Editing an antibody against a DUF4242 domain

The surface this antibody covers is made of a helix, the edge of a beta sheet and two nearby loops. It belongs to a DUF4242 domain-containing protein from Actinomycetota, and it mixes acidic side chains with leucines and prolines. The binder is an Fv, with heavy and light chains each numbered sequentially.

Target sequence: MDLYVIFRRSGWGSQAELAAADARSNAEADKRNDTVRKIRSYLLEEPDGRLGTLCLYQATGPEALLEHAEAADLPCDEAVRISAIDIHRPDPELSAI

Starting antibody: VH: QVQLVQSGAEVKKPGSSVKVSCKASGGSISNAAVSWVRQAPGQGLEWMGWIIAAWGKANYAQKFQGRVIITADESSNTAYMELNSLKSEDTAVYYCAKSPDLGSGNEIRFDLFYLEIWGQGTMVTVSS VL: DIVLTQTPLSLPVSLGDQASISCRSSQSLLYSGGNNYLHWYLQKPGQSPKLLIYKASNRASGVPDRFSGSGSGTDFTLKISRVEAEDLGVYFCSQATLQKPPTFGAGTKLELK

Predicted starting complex, target first:
């Protein structure tokens, strides 16, 4: 599997919408654990007052990312493959969704 | 410049099958969505399905599920649409149409799914 | 499926007129990143459809600047600032993503009075 970054900028108008989308995303990824795996998500507070996400996924390819997004009713505009990781520090502790 | 050239017109009997080819030149179909769209005489456009050959993925409209098979051959740069169990209401012009390249390697653009280049169309007439 | 409703279905014009065609979607076509997945095609008599506008407002290569697309969410408009004889034909709006079945509007026939 390869590692991908997916931005979903300004995709949601409320925390309730985002929480529902996150729950669907997790449930559908758990059904597809051999083709897609969620690694981590960051919640984005967008300048327009909406909410977005930056997500890191492992996937077997673009078809697996698309199948997951379709099943979870998520936007899927662009995915960028990550070729290398350079870890400087662990993430700070922030609130969970 | 990318062009799509389709196979010639066909006259078929009810219950038979048709297979239409769509050969691309001036660019590869491997990382693009090739769609099949039909137009009955005097009617609008109806999407049938698409394929992305390099992804090994095809999608079909529910109306045609079980009757249509969409394939592609990357080595010949050709897509195919086969429609089985033909009826008189399948009489139409069948178009192939291609999206922009959706990307290979490090970037995949799912937002580029629109019908950028169209074939000339293939008339399929189904009559007894 | 997402339903697209075009109005008018027939638009009689004189050459040099401004023309305006509406497309309304049963669901929002505004996805993340500010993308509206609504496209416009022109089918001239006896020809294949051709792409005019992609993602609501972007002109395809070779499309004259008298064509403009606008709108967001559920309501979209195609405008022709000065109709020429080569602009006659049927205009289709379409929504398309890889995640949901693509659909077309019924078409708007632009024809001479």
């Amino acid at each position: 599997m390869d590692l991908y970054v997916i931005f979903r900028r300004s995709g949601w108008g409320s925390q309730a919408e985002l929480a529902a989308a996150d729950a669907r995303s997790n449930a559908e990824a758990d059904k597809r654990n051999d083709t897609v795996r969620k690694i981590r998500s960051y919640l984005l507070e967008e300048p327009d007052g909406r909410l977005g996400t930056l997500c890191l996924y492992q996937a077997t390819g673009p078809e697996a990312l698309l199948e997951h997004a379709e099943a979870a009713d998520l936007p899927c505009d662009e995915a960028v493959r990550i070729s290398a990781i350079d870890i400087h520090r662990p993430d700070p502790e922030l609130s969970a969704i | 410049q990318v062009q799509l050239v389709q196979s010639g017109a066909e006259v078929k009997k009810p219950g038979s099958s048709v297979k239409v080819s769509c050969k691309a030149s001036g660019g590869s179909i491997s990382n693009a969505a090739v769609s099949w769209v039909r137009q009955a005489p005097g009617q609008g456009l109806e999407w049938m399905g698409w394929i992305i050959a390099a992804w090994g993925k095809a999608n079909y409209a529910q109306k045609f599920q079980g009757r249509v098979i969409i394939t592609a051959d990357e080595s010949s740069n050709t897509a195919y649409m086969e429609l089985n169990s033909l009826k008189s209401e399948d009489t139409a012009v069948y178009y192939c149409a291609k999206s922009p390249d959706l990307g290979s390697g490090n970037e995949i653009r799912f937002d580029l799914f629109y019908l950028e280049i169209w074939g000339q169309g293939t008339m399929v007439t189904v009559s007894s | 499926d997402i339903v697209l409703t075009q109005t008018p279905l027939s638009l009689p014009v004189s050459l040099g007129d401004q023309a305006s065609i509406s497309c309304r979607s049963s669901q929002s076509l505004l996805y993340s990143g500010g993308n509206n997945y609504l496209h416009w095609y022109l089918q001239k008599p006896g020809q294949s459809p051709k792409l005019l506008i992609y993602k609501a407002s972007n002109r395809a290569s070779g499309v004259p600047d008298r064509f403009s697309g606008s709108g967001s969410g559920t309501d979209f408009t195609l405008k022709i600032s000065r109709v020429e004889a080569e602009d006659l034909g049927v205009y289709f709006c379409s929504q398309a993503t890889l995640q949901k079945p693509p659909t077309f509007g019924a078409g708007t026939k632009l024809e001479l009075k």

All structures and outcomes here come from a model, so they are plausible predictions that no experiment has checked. Each candidate is made from, and compared with, the best design so far, called the template.

Heavy F110→Y + light Y37→N is computed to be favorable. Heavy F110, in CDR-H3, lies against the target's P62, L66, C76 and D77, with a backbone hydrogen bond to D77. Tyrosine keeps all this, touches E78 and adds a hydrogen bond to the backbone of P62. Light N37 gives up the old tyrosine's bond to target D77. The pair shares the credit, and both edits enter the template.

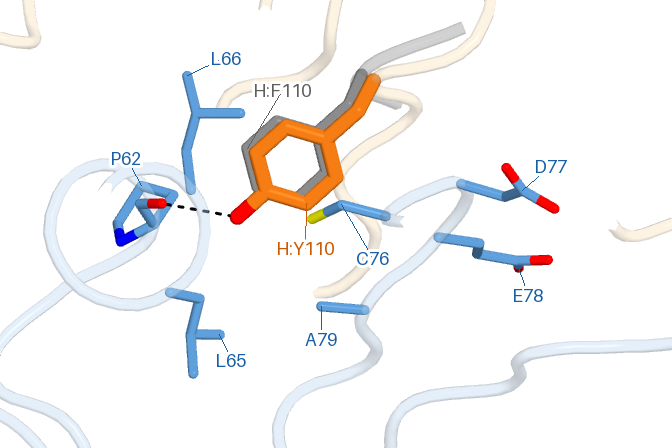
Heavy F110→Y among target P62, L66, C76 and D77, with the old side chain gray, the new one orange and the target blue. Throughout, dashed lines are the polar contacts of just the one model drawn; the discussion ignores those that don't recur across predictions.

Heavy Y110→F, which reverses one of those edits, is computed to be unfavorable. The ring still meets target L66 and C76, but it loses the bond to P62 and some packing. With light N37 unchanged, this isolates the hydroxyl, which probably ties the ring to the helix. The template keeps tyrosine.

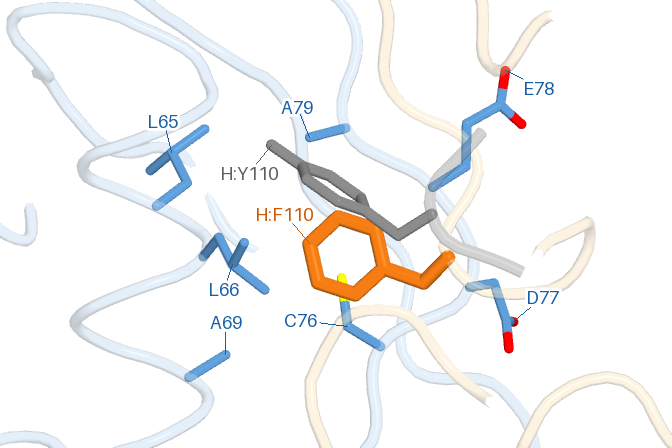
Heavy Y110→F near target L66, C76 and D77.

For heavy W55→E, the computed effect is strongly unfavorable. This CDR-H2 tryptophan covers target P62 and E63, and with glutamate the model finds no convincing placement for the antibody. Trading a broad ring for a negative charge beside E63 likely costs packing and adds repulsion.

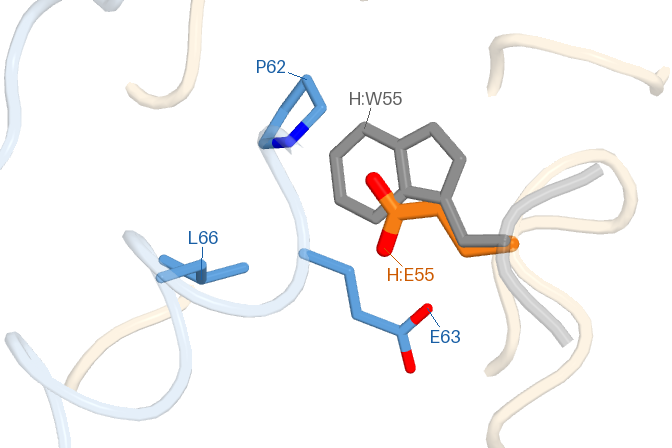
Heavy W55→E beside target P62, E63 and L66.

Heavy D111→S comes out unfavorable in the computation. The aspartate rests on target D77, and their backbones share a hydrogen bond. Serine only grazes C76 and D77, and a new salt bridge from heavy R109 to target E78 does not compensate. The original side chain may help hold CDR-H3 in register.

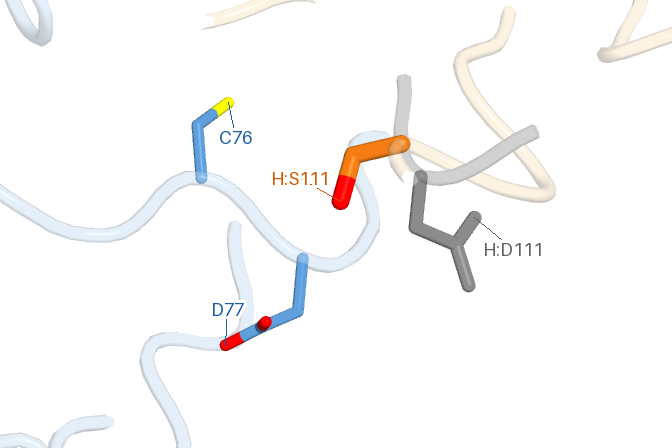
Heavy D111→S next to target C76 and D77.

With heavy Y110→D, the computed result is very unfavorable. The tyrosine bridges the target's helix and its C76–E78 stretch, while the aspartate version has no reliable pose. A short acid presumably cannot fill that space and sits poorly near target D77 and E78.

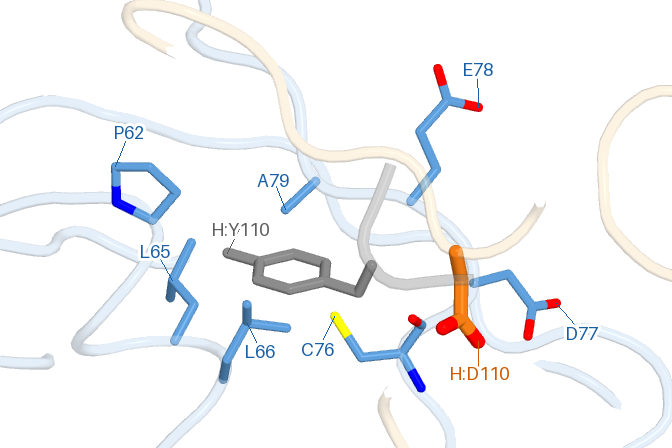
Heavy Y110→D with target P62, L66, D77 and E78.

Heavy E107→Y is computed to be neutral. The CDR-H3 glutamate sits close to the like charge of target E78. Tyrosine hydrogen-bonds to E78 instead and also leans on V80. These contacts look better, so they do not explain the tie, and the template keeps glutamate.

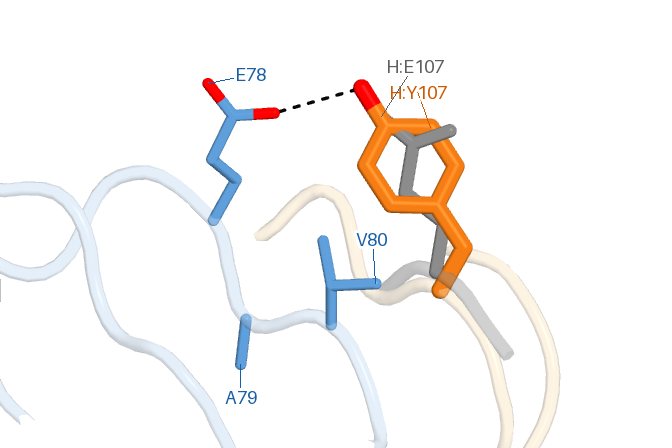
Heavy E107→Y alongside target E78, A79 and V80.

In CDR-L1, light Y31→D is computed to be unfavorable. The tyrosine lies on target P75 and D77 and bonds to the backbone of C76. Aspartate loses those contacts and brings a negative charge close to D77, while heavy D111 also loses its backbone bond to that residue.

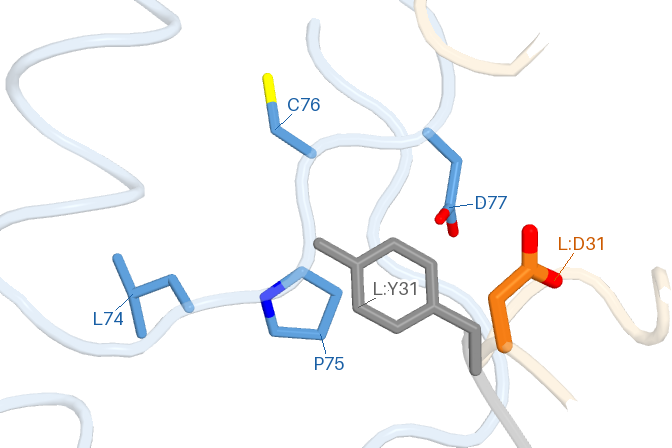
Light Y31→D near target P75, C76 and D77.

Light Y31→M makes no appreciable computed difference. Methionine merely brushes target D77, so the tyrosine's packing and hydrogen bond seem dispensable. That points to charge as the likelier problem with aspartate here. Tyrosine stays in the template.

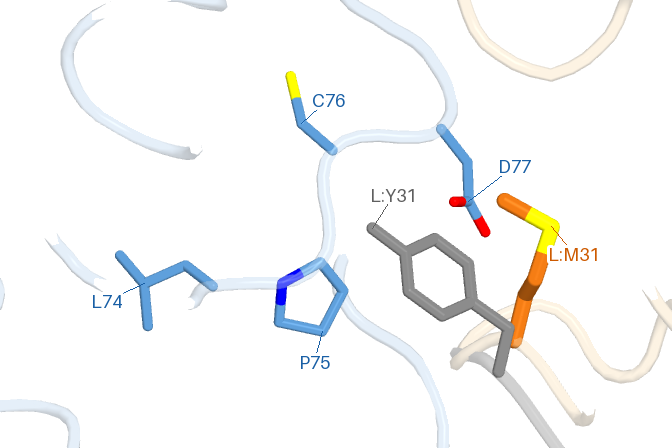
Light Y31→M near target P75, C76 and D77.

The computed effect of heavy D111→E is neutral, and the edit is set aside. Unlike serine, glutamate preserves both the packing on target D77 and the backbone bond. Either acid apparently supports the local geometry, despite the acidic neighbor.

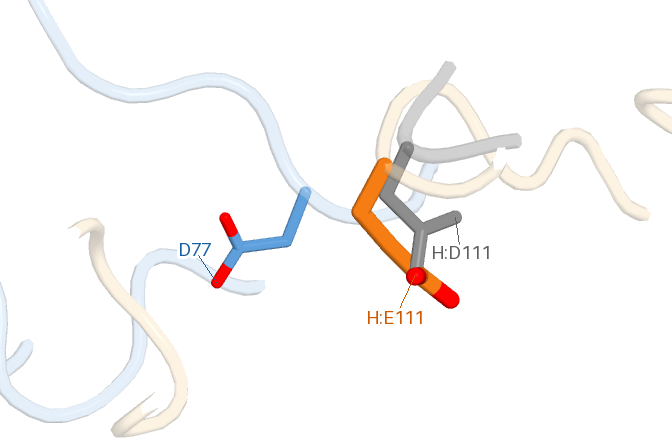
Heavy D111→E beside target D77.

Light L98→F, in CDR-L3, is computed to be unfavorable. Both side chains touch target L66, but with phenylalanine the adjacent light Q99 loses its own contact with L66 and its bond to the backbone of target C76. The larger ring may nudge the loop out of place.

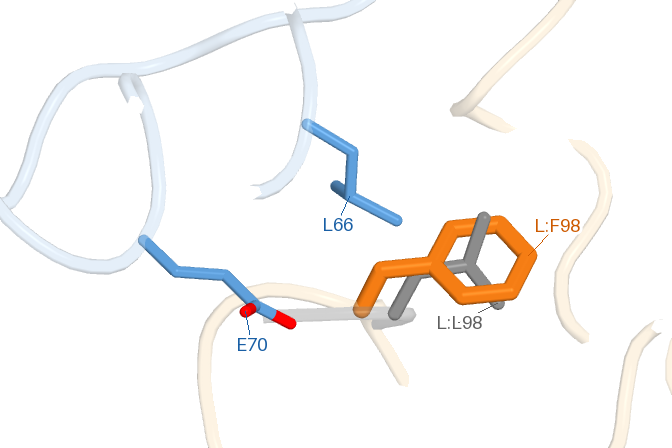
Light L98→F with target L66 and E70.

Heavy N106→T computes as neutral and is not adopted. Threonine drops the asparagine's additional hydrogen bond to target R81 but keeps the one between their backbones. Main-chain pairing seems to be what counts at this point in CDR-H3.

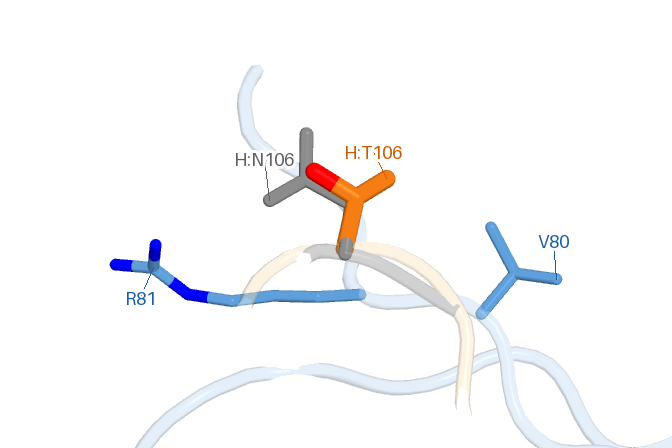
Heavy N106→T next to target V80 and R81.

Together, heavy Y110→F + light S32→Y are computed to be strongly unfavorable. The template's light S32 nestles against target R8 and P75 and hydrogen-bonds to D77, whereas this candidate has no dependable pose. Heavy Y110→F alone costs less, which suggests that tyrosine is too bulky for the serine's niche, at least in this combination.

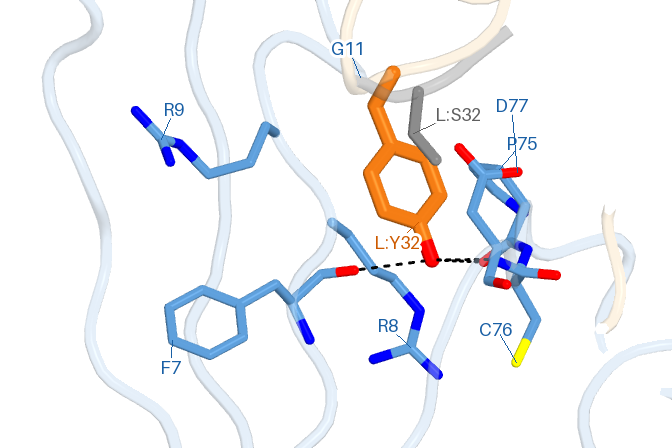
Light S32→Y among target R8, R9, P75 and D77.

Heavy F113→Y is computed to be favorable and joins the template. Neither residue makes a persistent contact with the target, so the contacts offer no explanation. An effect on the shape of CDR-H3 is one possibility.

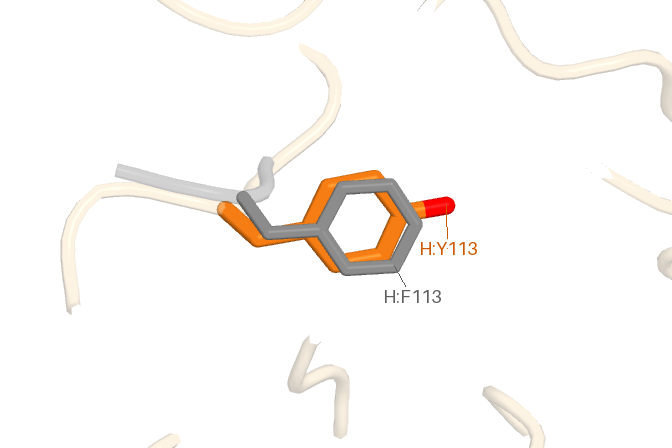
Heavy F113→Y, with no target residue close enough to be drawn.

The pair heavy Y110→F + light Q99→K gives an unfavorable computed result. Phenylalanine keeps most of the ring's packing but again lacks the bond to target P62. Lysine retains the glutamine's bond to the backbone of target L74 while shifting from L66 toward A69 and E70. The missing hydroxyl could account for the decline, leaving the lysine's role unresolved.

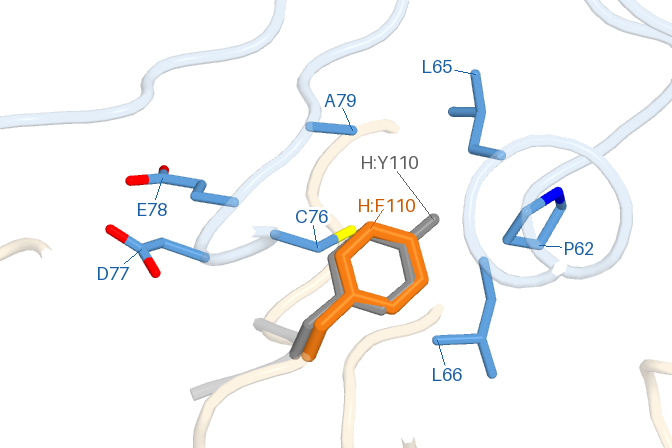
Heavy Y110→F with target P62, L66, C76 and D77.

Heavy Y110→D + light S32→R is computed to be very unfavorable. The template's tyrosine and serine both contact target D77, but the model cannot confidently place this candidate. Heavy Y110→D has the same effect alone, so all we learn about the arginine is that it provides no rescue.

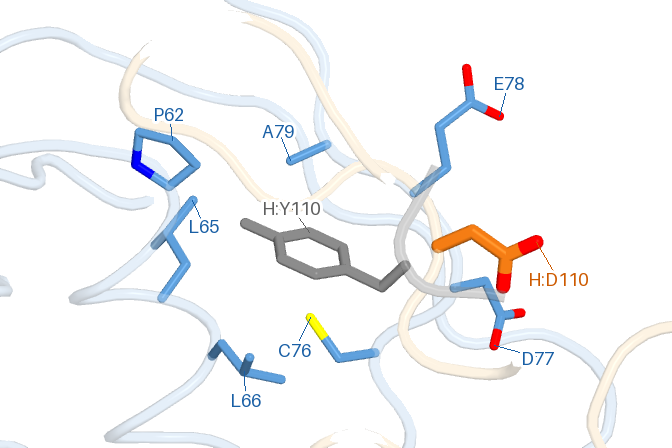
Heavy Y110→D laid onto the template's pose, near target P62, L66, D77 and E78.

For light Q99→P, the computation is strongly unfavorable. Proline touches target A69 and E70 but loses the glutamine's contact with L66 and its bond to the L74 backbone. Other contacts go too, including heavy Y110 on target P62 and the backbone bond from light G33 to target R9. Proline cannot donate a hydrogen bond, and its rigidity may distort CDR-L3.

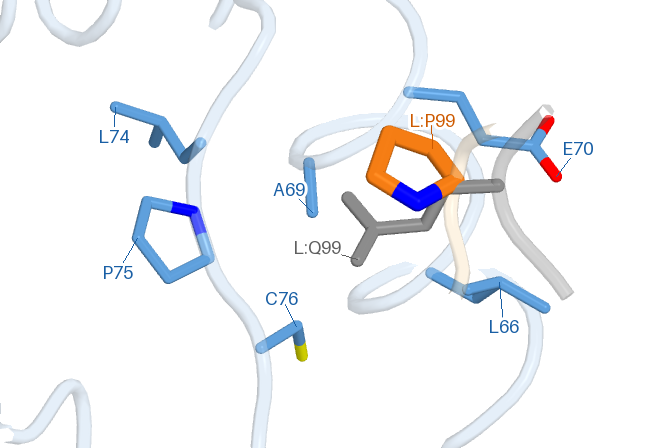
Light Q99→P near target L66, A69, E70 and L74.

Heavy G103→Q is computed to be favorable and is carried into the template. The glycine has no lasting target contact, and glutamine only skims target P62, while a few packing contacts elsewhere disappear. The contacts do not explain the gain, though replacing a flexible glycine might steady CDR-H3.

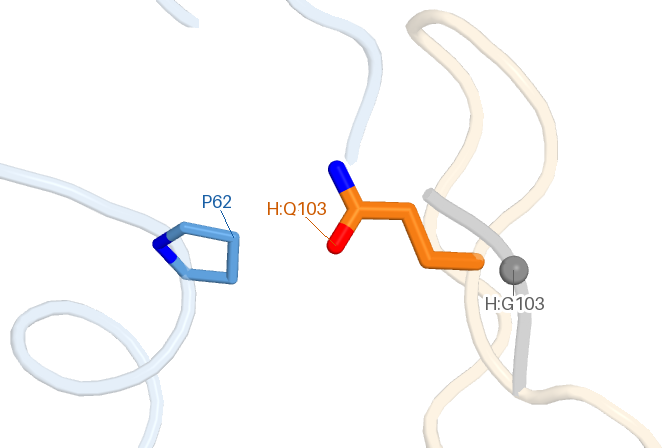
Heavy G103→Q near target P62.

Heavy I108→D has a strongly unfavorable computed effect. The isoleucine packs among target Y4, P62 and A79 and pairs with the backbone of A79. With aspartate, no trustworthy pose emerges, probably because this hydrophobic patch accommodates a charge poorly.

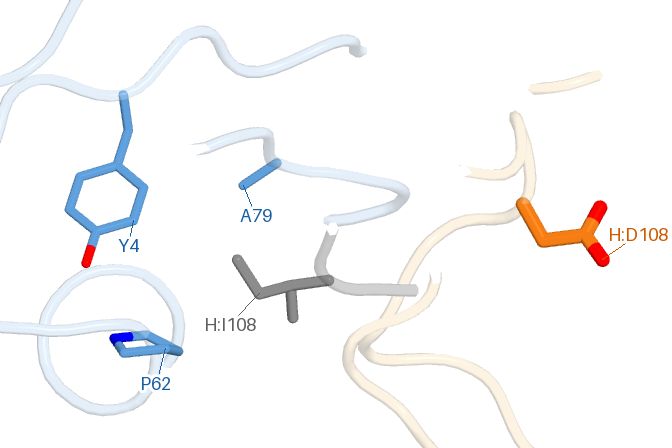
Heavy I108→D laid onto the template's pose, among target Y4, P62 and A79.

The best design overall carries heavy G103→Q + heavy F110→Y + heavy F113→Y + light Y37→N. It is computed to be far more favorable than the starting antibody, and its interface is predicted with confidence.

Final antibody: VH: QVQLVQSGAEVKKPGSSVKVSCKASGGSISNAAVSWVRQAPGQGLEWMGWIIAAWGKANYAQKFQGRVIITADESSNTAYMELNSLKSEDTAVYYCAKSPDLQSGNEIRYDLYYLEIWGQGTMVTVSS VL: DIVLTQTPLSLPVSLGDQASISCRSSQSLLYSGGNNNLHWYLQKPGQSPKLLIYKASNRASGVPDRFSGSGSGTDFTLKISRVEAEDLGVYFCSQATLQKPPTFGAGTKLELK

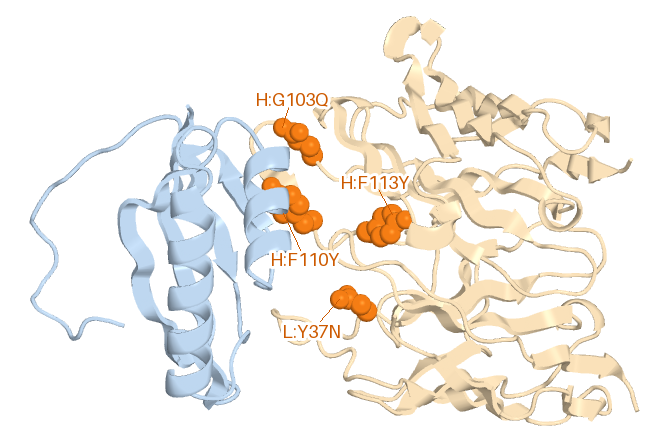
The whole final complex, with the target pale blue, the binder pale orange and the side chains that differ from the start as orange spheres.

The predictions favor a binder whose CDR-H3 runs along the target's sheet edge, pairing with the backbones of D77, A79 and R81, while hydrophobic side chains cover P62 and L66. That means tyrosine at heavy 110, whose hydroxyl can reach the P62 backbone, a nonpolar residue like isoleucine at heavy 108, and a broad ring like tryptophan at heavy 55. Heavy 111 does well with either acid. On the light chain, they favor a small polar residue at 32, leucine at 98 and a hydrogen-bond donor such as glutamine at 99. Heavy Q103 and Y113 also help, apparently indirectly, and heavy 106 and 107 allow some variation.

The main predicted liability is a new acid at heavy 55, 108 or 110 or light 31. Serine at heavy 111 is also disfavored, as are proline at light 99 and extra bulk at light 98 and probably light 32.